# Mutational analysis of a nanobody against a DUF488 domain-containing protein

Target, a DUF488 domain-containing protein from the Terrabacteria group (possibly a single domain): MDHIKIKRVYEPPEDTDGKRILVDRLWPRGISKKRAALDSWAKEIAPSPDLRKWFGHEAKKLNDFGKAYRGELTRNPDAMAWASKIADWLKQGDVTLLYAAKNPQVNHALILKDWLEQKILKIEI

Starting nanobody (VHH): QVQLQESGGGLVQAGGSLRLSCAASGSIESFDDAGWYRQAPGKQREFVAISVGKIKLAAGSVKGRFTISRDNAKNTVYLQMNSLEPEDTAVYYCNVANEDNAYWGQGTQVTVSA

Structure prediction before any mutation:
């Protein structure tokens, strides 16, 4: 039962998290590296600074943000490299994408999870 | 597969204007975004402007001076460049992308003289 999950970085680490990957560009405020317990920090696949600034975590912008962010991921060779690495990790357990944003329904990790799942499905075929 | 060809580059004096065009070999309606990027000698390719849905976003260094537009009926993406500065000198690349694919043009040189 190997899944990509998303979780706020401030929630306690759990054994069921599997590989823990931070997907924010900047280090989250108020958390130490020890407490975050990351396996990796994939800041190169976070939204660009200009797009992040425009988005501002506003719910009304989520749909348009998602279109733009998917375009950024598709243009970014590091994103395909991460999709391949995550596909390999999923053979051995779950992978959890960690983010700092307060709203679990309005954040970039939702978009990234969906994009990765689509790419990984195509790799396995 | 779509092929992109930029045109409209050249030499222009500081303060001048230039309009870049990017002609696509086929329909660009299936691409969620269209964009312009640039690369100066010895530097990495950097973001200039993007158009996706109702979003038009420009890099801070060109905000207010450069405007992206697209004409799906003509399969063409444009970049209107006003108030050009020597620092805008670069090869400019057009791009279209969706969740599955991204296609780049071969680039057009823009040179801004002092």
């Amino acid at each position: 039962m190997d899944h990509i999950k998303i979780k706020r970085v401030y929630e306690p680490p759990e054994d069921t998290d599997g590989k823990r990957i931070l997907v924010d560009r900047l280090w989250p405020r108020g958390i130490s590296k020890k407490r975050a317990a990351l396996d990796s920090w994939a800041k190169e696949i976070a939204p660009s600074p200009d797009l992040r600034k425009w988005f501002g975590h506003e719910a009304k912008k989520l749909n348009d943000f998602g279109k733009a962010y998917r375009g950024e991921l598709t243009r970014n060779p590091d994103a395909m490299a991460w999709a391949s690495k995550i596909a390999d990790w999923l053979k051995q357990g779950d992978v959890t994408l960690l983010y700092a944003a307060k709203n679990p329904q309005v954040n970039h990790a939702l978009i990234l999870k969906d994009w990765l799942e689509q790419k990984i499905l195509k790799i396995e075929i | 597969q779509v092929q992109l060809q930029e045109s409209g580059g050249g030499l222009v004096q500081a303060g001048g204007s230039l309009r870049l065009s990017c002609a696509a070999s086929g329909s660009i309606e299936s691409f969620d975004d269209a964009g312009w990027y640039r690369q100066a000698p010895g530097k990495q390719r950097e973001f200039v402007a993007i158009s996706v849905g109702k979003i038009k976003l420009a890099a801070g260094s060109v905000k207010g001076r450069f405007t992206i537009s697209r004409d799906n009926a003509k399969n063409t993406v444009y970049l209107q460049m006003n108030s050009l500065e020597p620092e805008d000198t670069a090869v400019y690349y057009c791009n279209v992308a969706n969740e599955d694919n991204a296609y780049w043009g071969q680039g057009t040189q823009v040179t801004v003289s002092a």

The site lay on target helices. The nanobody's CDR2 covered target Asp50, Leu51, Trp54, Asp64, Lys67 and Ala68, while CDR3 reached target Arg70, Thr74, Trp115, Lys119 and Lys122. Nanobody Asp33, Tyr37, Asn95, Ala102 and Trp104 surrounded target Arg75.

All structures and effects on binding came from computation, not experiment. Numbering is sequential along each chain, not by an antibody scheme, and residues belong to the nanobody unless marked as the target's.

## 1. I50V and L57D

Incorporating I50V and L57D was predicted to reduce affinity sharply relative to the starting design. Ile50 had grazed target Arg75, and Leu57 had rested against target Asp50, Leu51 and Trp54. The candidate could not be placed reliably, possibly because a carboxylate suits neither a hydrophobic patch nor an acidic neighbor.

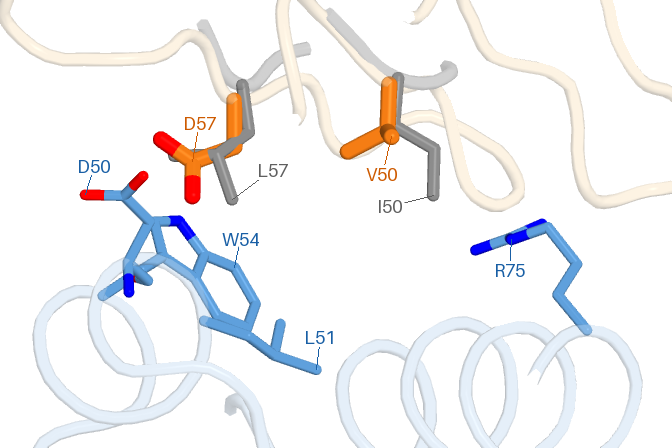
L57D and I50V laid onto the earlier pose near target Asp50, Leu51, Trp54 and Arg75, with old side chains gray, new ones orange and target residues blue. Only one of the repeated predictions is pictured each time, with dashes for its possible hydrogen bonds; only those that persist from model to model count as bonds in the text.

## 2. A58Y and E99T

A58Y with E99T improved predicted affinity for the target. Tyr58 added a marginal contact with target Asp50. Thr99 kept backbone hydrogen bonds to target Thr74 and Lys119, but lost Glu99's salt bridge to target Arg70 and backbone bond to target Trp115. Removing a negative charge near target Asp114 may have outweighed those losses, although neither mutation was tested alone. This candidate became the best design so far.

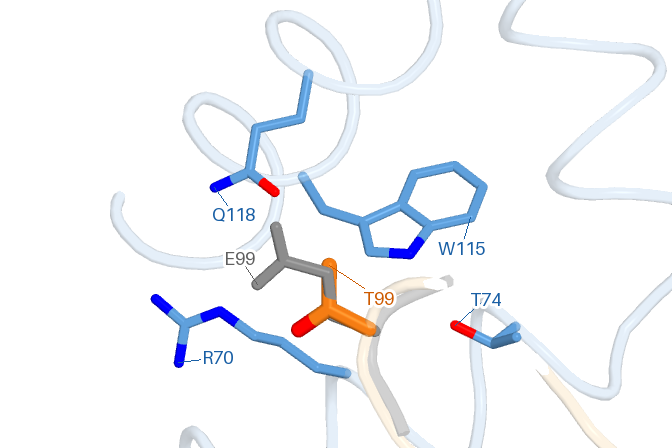
E99T with target Arg70, Thr74, Trp115 and Gln118.

## 3. A59V and N98H

Here A59V and N98H greatly lowered predicted binding. Position 59 lost its light contact with target Asp50, and position 98 its backbone hydrogen bond to target Thr74. Thr99's backbone bonds and Tyr37's hydrogen bond to target Arg75 also disappeared, suggesting that Asn98 helped hold CDR3 in shape.

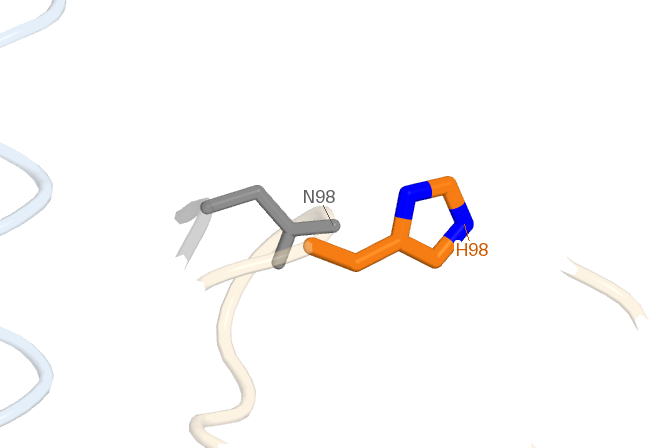
N98H, with no target residue close enough to draw.

## 4. D33Q and A102Y

Following D33Q and A102Y, the modelled complex showed severely impaired binding. Asp33 had formed a salt bridge with target Arg75, and Ala102 had sat against target Thr74 and Arg75. No dependable binding mode emerged, perhaps because larger side chains crowded the arginine.

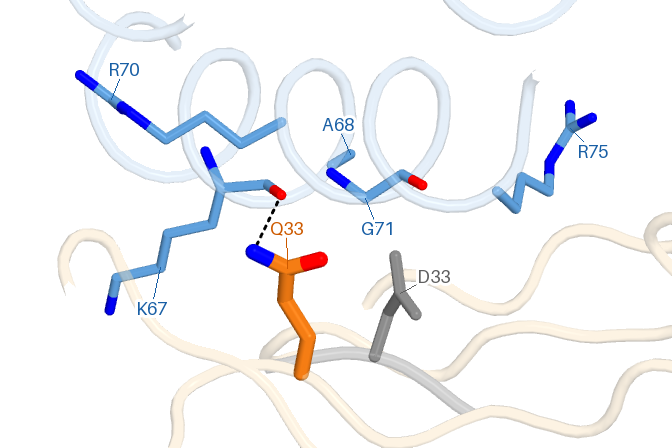
D33Q with target Lys67, Ala68, Arg70, Gly71 and Arg75.

## 5. L57W and D100T

Incorporating L57W and D100T greatly reduced computed affinity and left the nanobody's position uncertain. Leu57 had contacted target Leu51 and Trp54, where tryptophan may have been too bulky. Asp100 had made a backbone hydrogen bond to target Lys119 and a salt bridge to target Lys122, a charge pairing that threonine cannot supply.

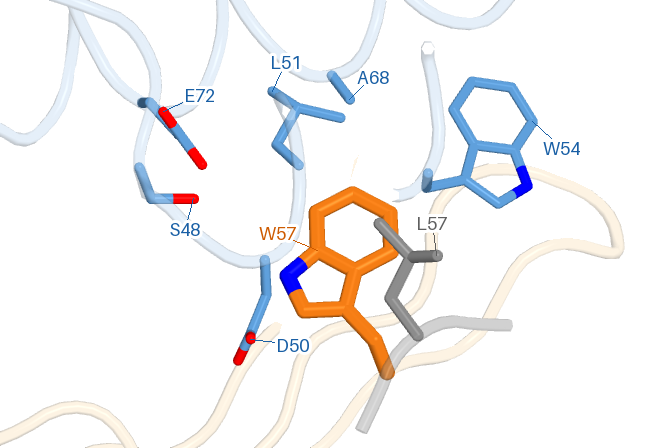
L57W with target Asp50, Leu51, Trp54 and Ala68.

## 6. D33Y and L57H

D33Y with L57H markedly weakened predicted affinity for the target. The mutations replaced a salt-bridge partner of target Arg75 with a large ring, and the aliphatic partner of target Leu51 and Trp54 with a polar one. Either could have been responsible, as the model was too uncertain to define new contacts.

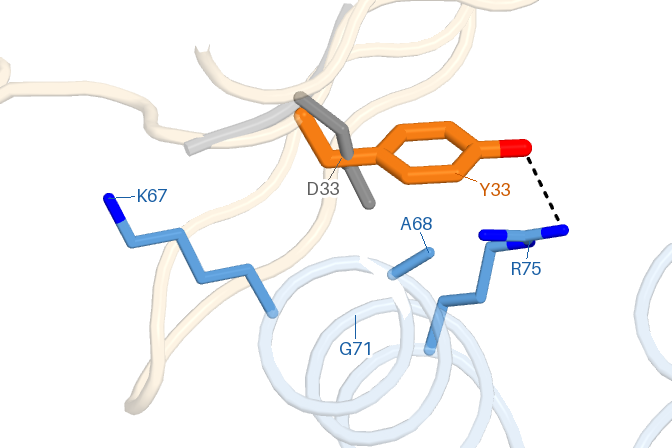
D33Y with target Lys67, Ala68, Gly71 and Arg75.

## 7. V52Y and N101Q

Here V52Y and N101Q lowered predicted binding steeply, leaving no trustworthy arrangement of the complex. Val52 had lain against target Lys67 and Ala68, whereas Asn101 had only brushed target Thr74. Tyrosine may not have fitted so close to the helix.

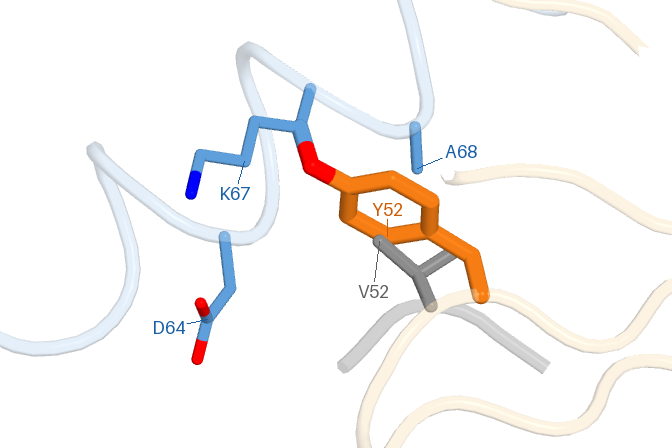
V52Y with target Asp64, Lys67 and Ala68.

## 8. D33K and D100T

Following D33K and D100T, the complex showed much poorer predicted binding and no well-defined geometry. The aspartates had paired with target Arg75 and Lys122, respectively. Both negative charges were removed, and Lys33 would plausibly have repelled the arginine.

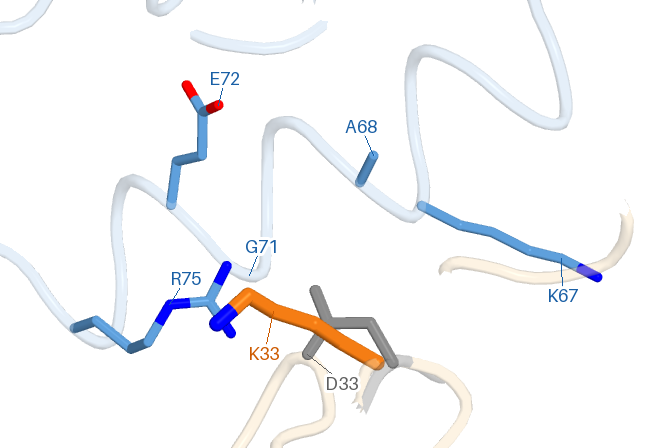
D33K laid onto the earlier pose near target Lys67, Glu72 and Arg75.

## 9. L57Y and Y58R

Incorporating L57Y and Y58R was predicted to cut affinity severely. Leu57 had fitted against target Leu51 and Trp54, while Tyr58 had skimmed target Asp50. New contacts could not be assigned, but the result was consistent with rings fitting poorly at position 57.

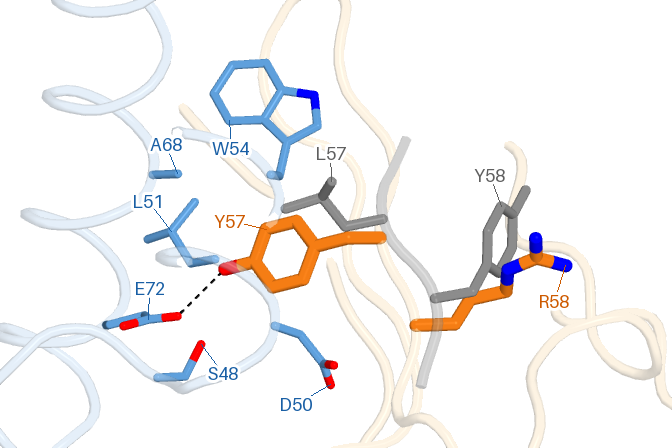
L57Y and Y58R with target Asp50, Leu51, Trp54 and Glu72.

## 10. Y58I and N95Y

Y58I with N95Y greatly weakened computed affinity, and the candidate found no reliable orientation. Tyr58 had been peripheral, but Asn95 had both lain against target Arg75 and hydrogen-bonded to it. The much larger tyrosine probably could not reproduce that arrangement.

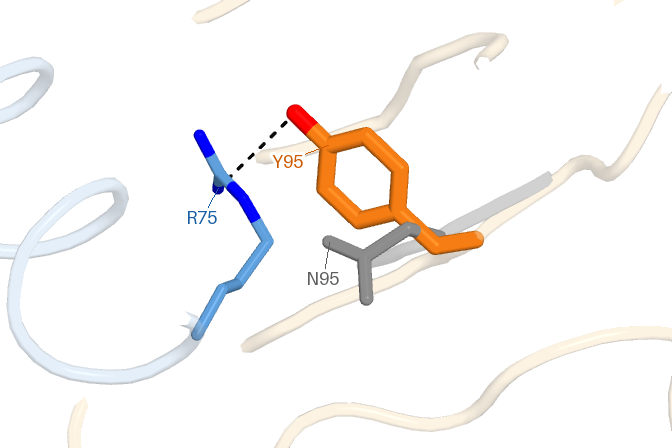
N95Y with target Arg75.

## 11. D33S and I55M

Here D33S and I55M raised predicted binding. Ser33 replaced the salt bridge to target Arg75 with a hydrogen bond, Met55 retained isoleucine's contact with target Trp54, and Leu57 regained contact with target Asp50. A charge at position 33 was therefore dispensable. Given the glutamine, tyrosine and lysine candidates, a short polar side chain seemed to matter more. The gain could not be assigned to either mutation, and both joined A58Y and E99T in the best design so far.

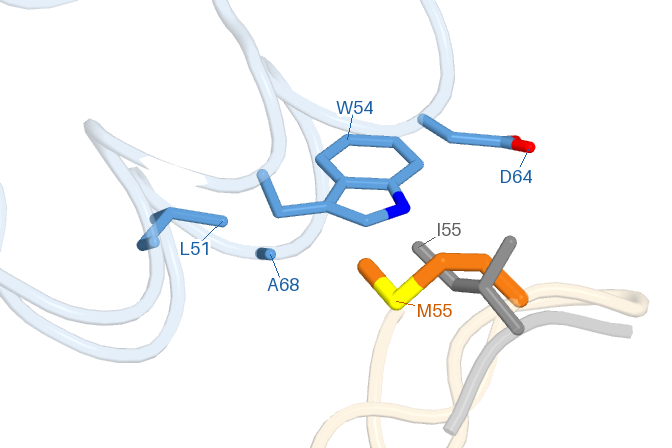
I55M with target Leu51, Trp54, Asp64 and Ala68.

## 12. L57F and T99L

Following L57F and T99L, the modelled complex showed heavily impaired binding and an unresolved interface. Leu57 had covered target Asp50, Leu51 and Trp54, and Thr99's backbone had bonded to target Thr74 and Lys119. Even a nonpolar ring may have been the wrong shape at 57, or leucine may have disturbed CDR3.

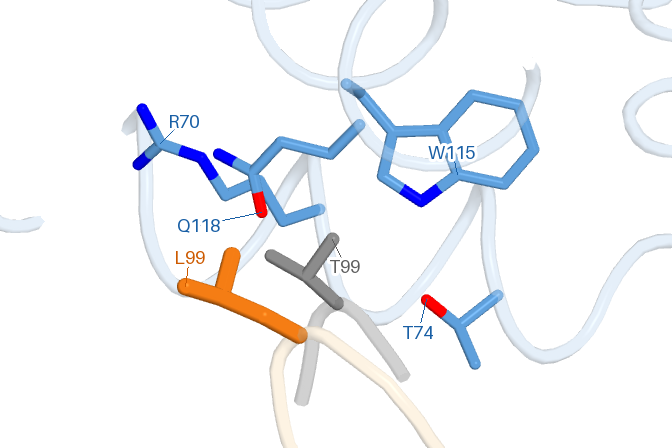
T99L with target Arg70, Thr74, Trp115 and Gln118.

## 13. D32S and A102R

Incorporating D32S and A102R sharply reduced expected affinity. Asp32 had leaned on target Lys67, and Ala102 on target Thr74 and Arg75. The candidate could not be positioned with confidence, but losing an acid and adding a bulky cation probably suited this basic surface poorly.

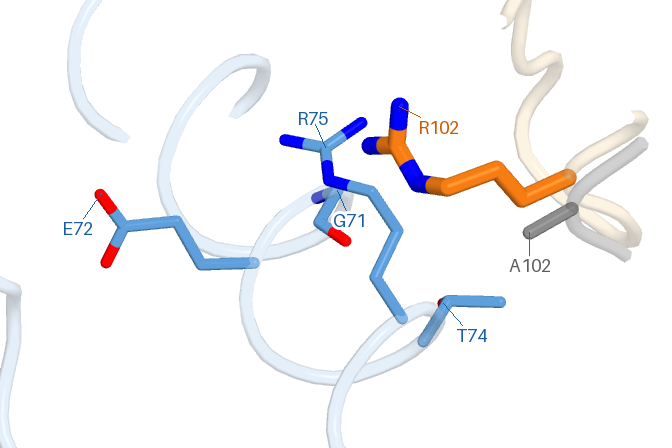
A102R laid onto the earlier pose near target Gly71, Glu72, Thr74 and Arg75.

## 14. A59N and D100R

A59N with D100R weakened predicted affinity for the target, though not drastically. Position 59 still grazed target Asp50, and position 100 kept its backbone hydrogen bond to target Lys119, so the contacts did not explain the decline. Repulsion between Arg100 and target Lys119 and Lys122 was one possibility.

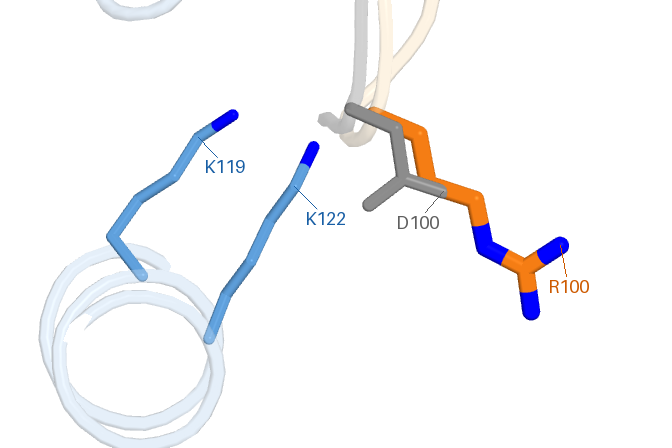
D100R with target Lys119 and Lys122.

## 15. M55H and N98I

Here M55H and N98I lowered computed binding by a wide margin. His55 stayed against target Trp54 and gained a hydrogen bond to target Asp64, but Ile98 lost the backbone bond to target Thr74. Ser33's bond to target Arg75 and Leu57's contact with target Asp50 also vanished. As in candidate 3, losses elsewhere suggested a structural role for Asn98.

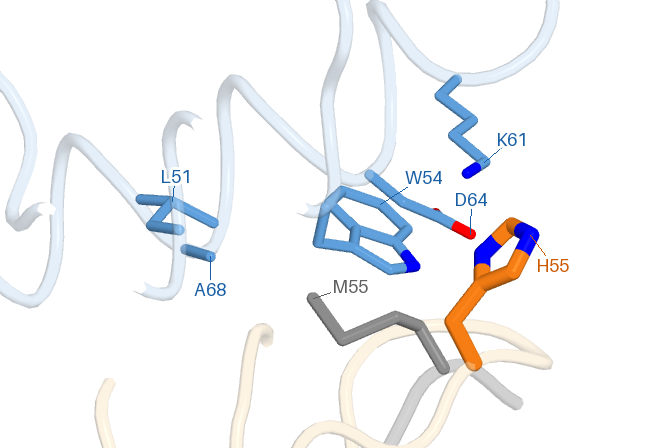
M55H with target Leu51, Trp54, Lys61 and Asp64.

## 16. D32E and V52A

Following D32E and V52A, the complex showed improved predicted binding. Glu32 kept the contact with target Lys67 and added a salt bridge to target Arg70, probably through its extra methylene. Ala52 remained against target Lys67 and Ala68 but no longer touched target Asp64, which gained backbone hydrogen bonds with nanobody Lys54 and Met55. The smaller side chain may have let CDR2 settle closer. Both mutations, whose effects were not separated, were carried into the best design so far.

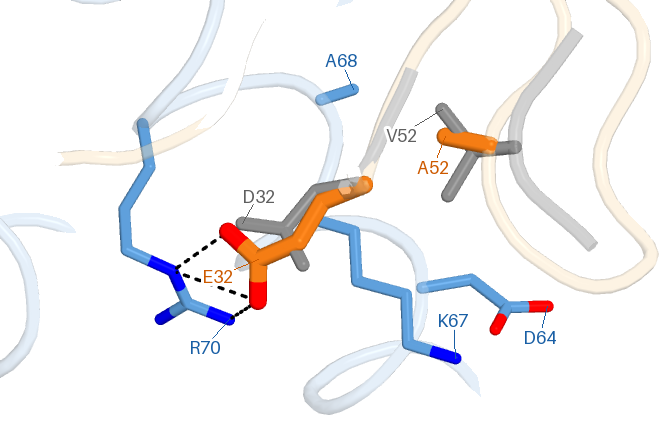
V52A and D32E with target Asp64, Lys67, Ala68 and Arg70.

## 17. A52Q and K54R

Incorporating A52Q and K54R was predicted to reduce affinity greatly. Gln52 still met target Lys67 and Ala68, but positions 54 and 55 lost their backbone bonds to target Asp64. Glu32's salt bridge and a contact between Thr99 and target Trp115 went too. Added bulk at 52 may have pushed the loop away.

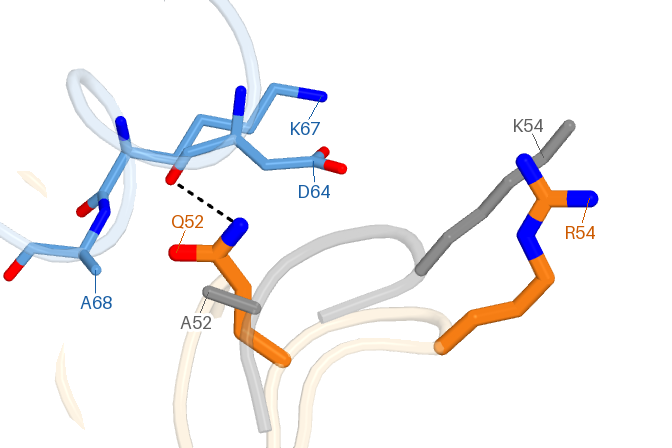
A52Q and K54R with target Asp64, Lys67 and Ala68.

## 18. L57I and N95R

L57I with N95R severely weakened predicted affinity, and no credible complex was obtained. Arginine replaced a hydrogen-bond partner of target Arg75 with a long, like-charged side chain. That could have sufficed, so isoleucine's ability to replace leucine against target Asp50, Leu51 and Trp54 remained unknown.

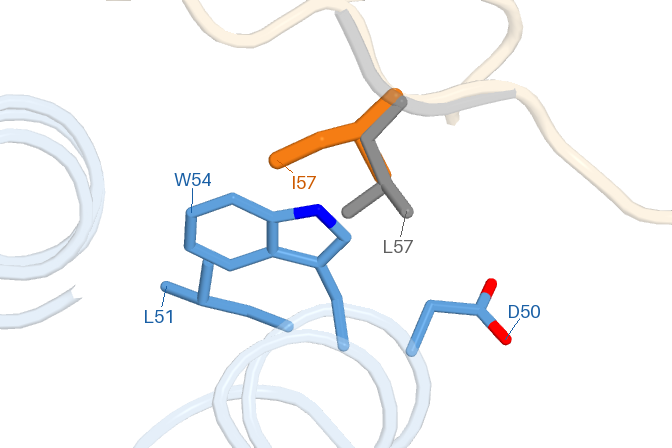
L57I laid onto the earlier pose near target Asp50, Leu51 and Trp54.

## 19. A34V and M55L

Here A34V and M55L kept predicted binding about steady. Val34 gained a faint contact with target Arg75. Leu55 stayed against target Trp54 without methionine's contact with target Ala68 or backbone bond to target Asp64, suggesting some tolerance among aliphatic side chains. Neither mutation was retained.

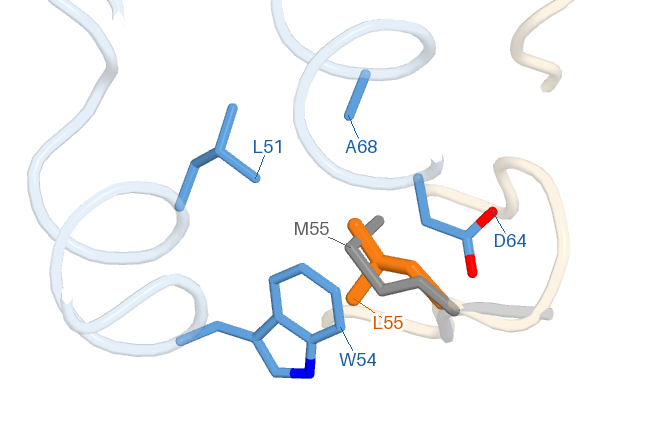
M55L with target Leu51, Trp54, Asp64 and Ala68.

## Final design

Candidate 16 was the best overall, carrying D32E, D33S, V52A, I55M, A58Y and E99T. Its predicted binding was far better than that of the starting design, and its interface was modelled with confidence.

Final sequence: QVQLQESGGGLVQAGGSLRLSCAASGSIESFESAGWYRQAPGKQREFVAISAGKMKLYAGSVKGRFTISRDNAKNTVYLQMNSLEPEDTAVYYCNVANTDNAYWGQGTQVTVSA

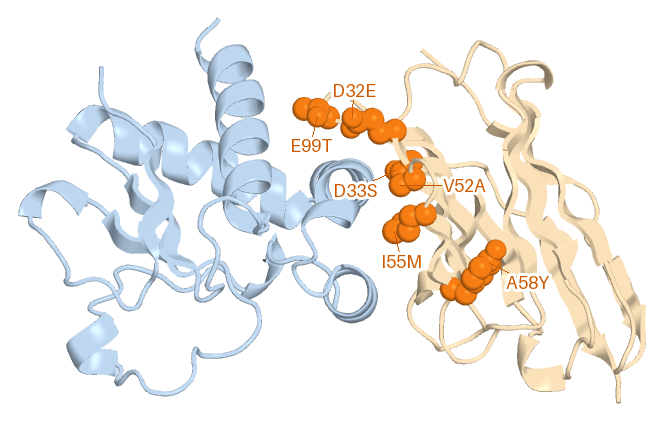
The whole final complex, with the target pale blue, the nanobody pale orange and side chains that differ from the start as orange spheres.

## What the predictions favored

Because mutations came in pairs, preferences at single positions remained inferences. Around target Arg75, the predictions favored short polar side chains at 33 and 95 and a small one at 102, alongside the unvaried framework aromatics Tyr37 and Trp104. Against target Leu51 and Trp54 they favored leucine at 57, with a hydrophobic residue such as methionine or leucine at 55. A small residue at 52 appeared to let the CDR2 backbone reach target Asp64.

In CDR3, the favored Asn98, Thr99 and Asp100 supplied backbone hydrogen bonds to target Thr74 and Lys119. Acids suited positions where they could reach a base, as Glu32 did with target Arg70 and Asp100 with target Lys122, but seemed less suitable near target Asp114.

The predictions argued against replacing Asn98, placing rings or charge at 57, enlarging 52, adding positive charge at 100, and putting bulky or basic side chains at 33, 95 or 102 around target Arg75.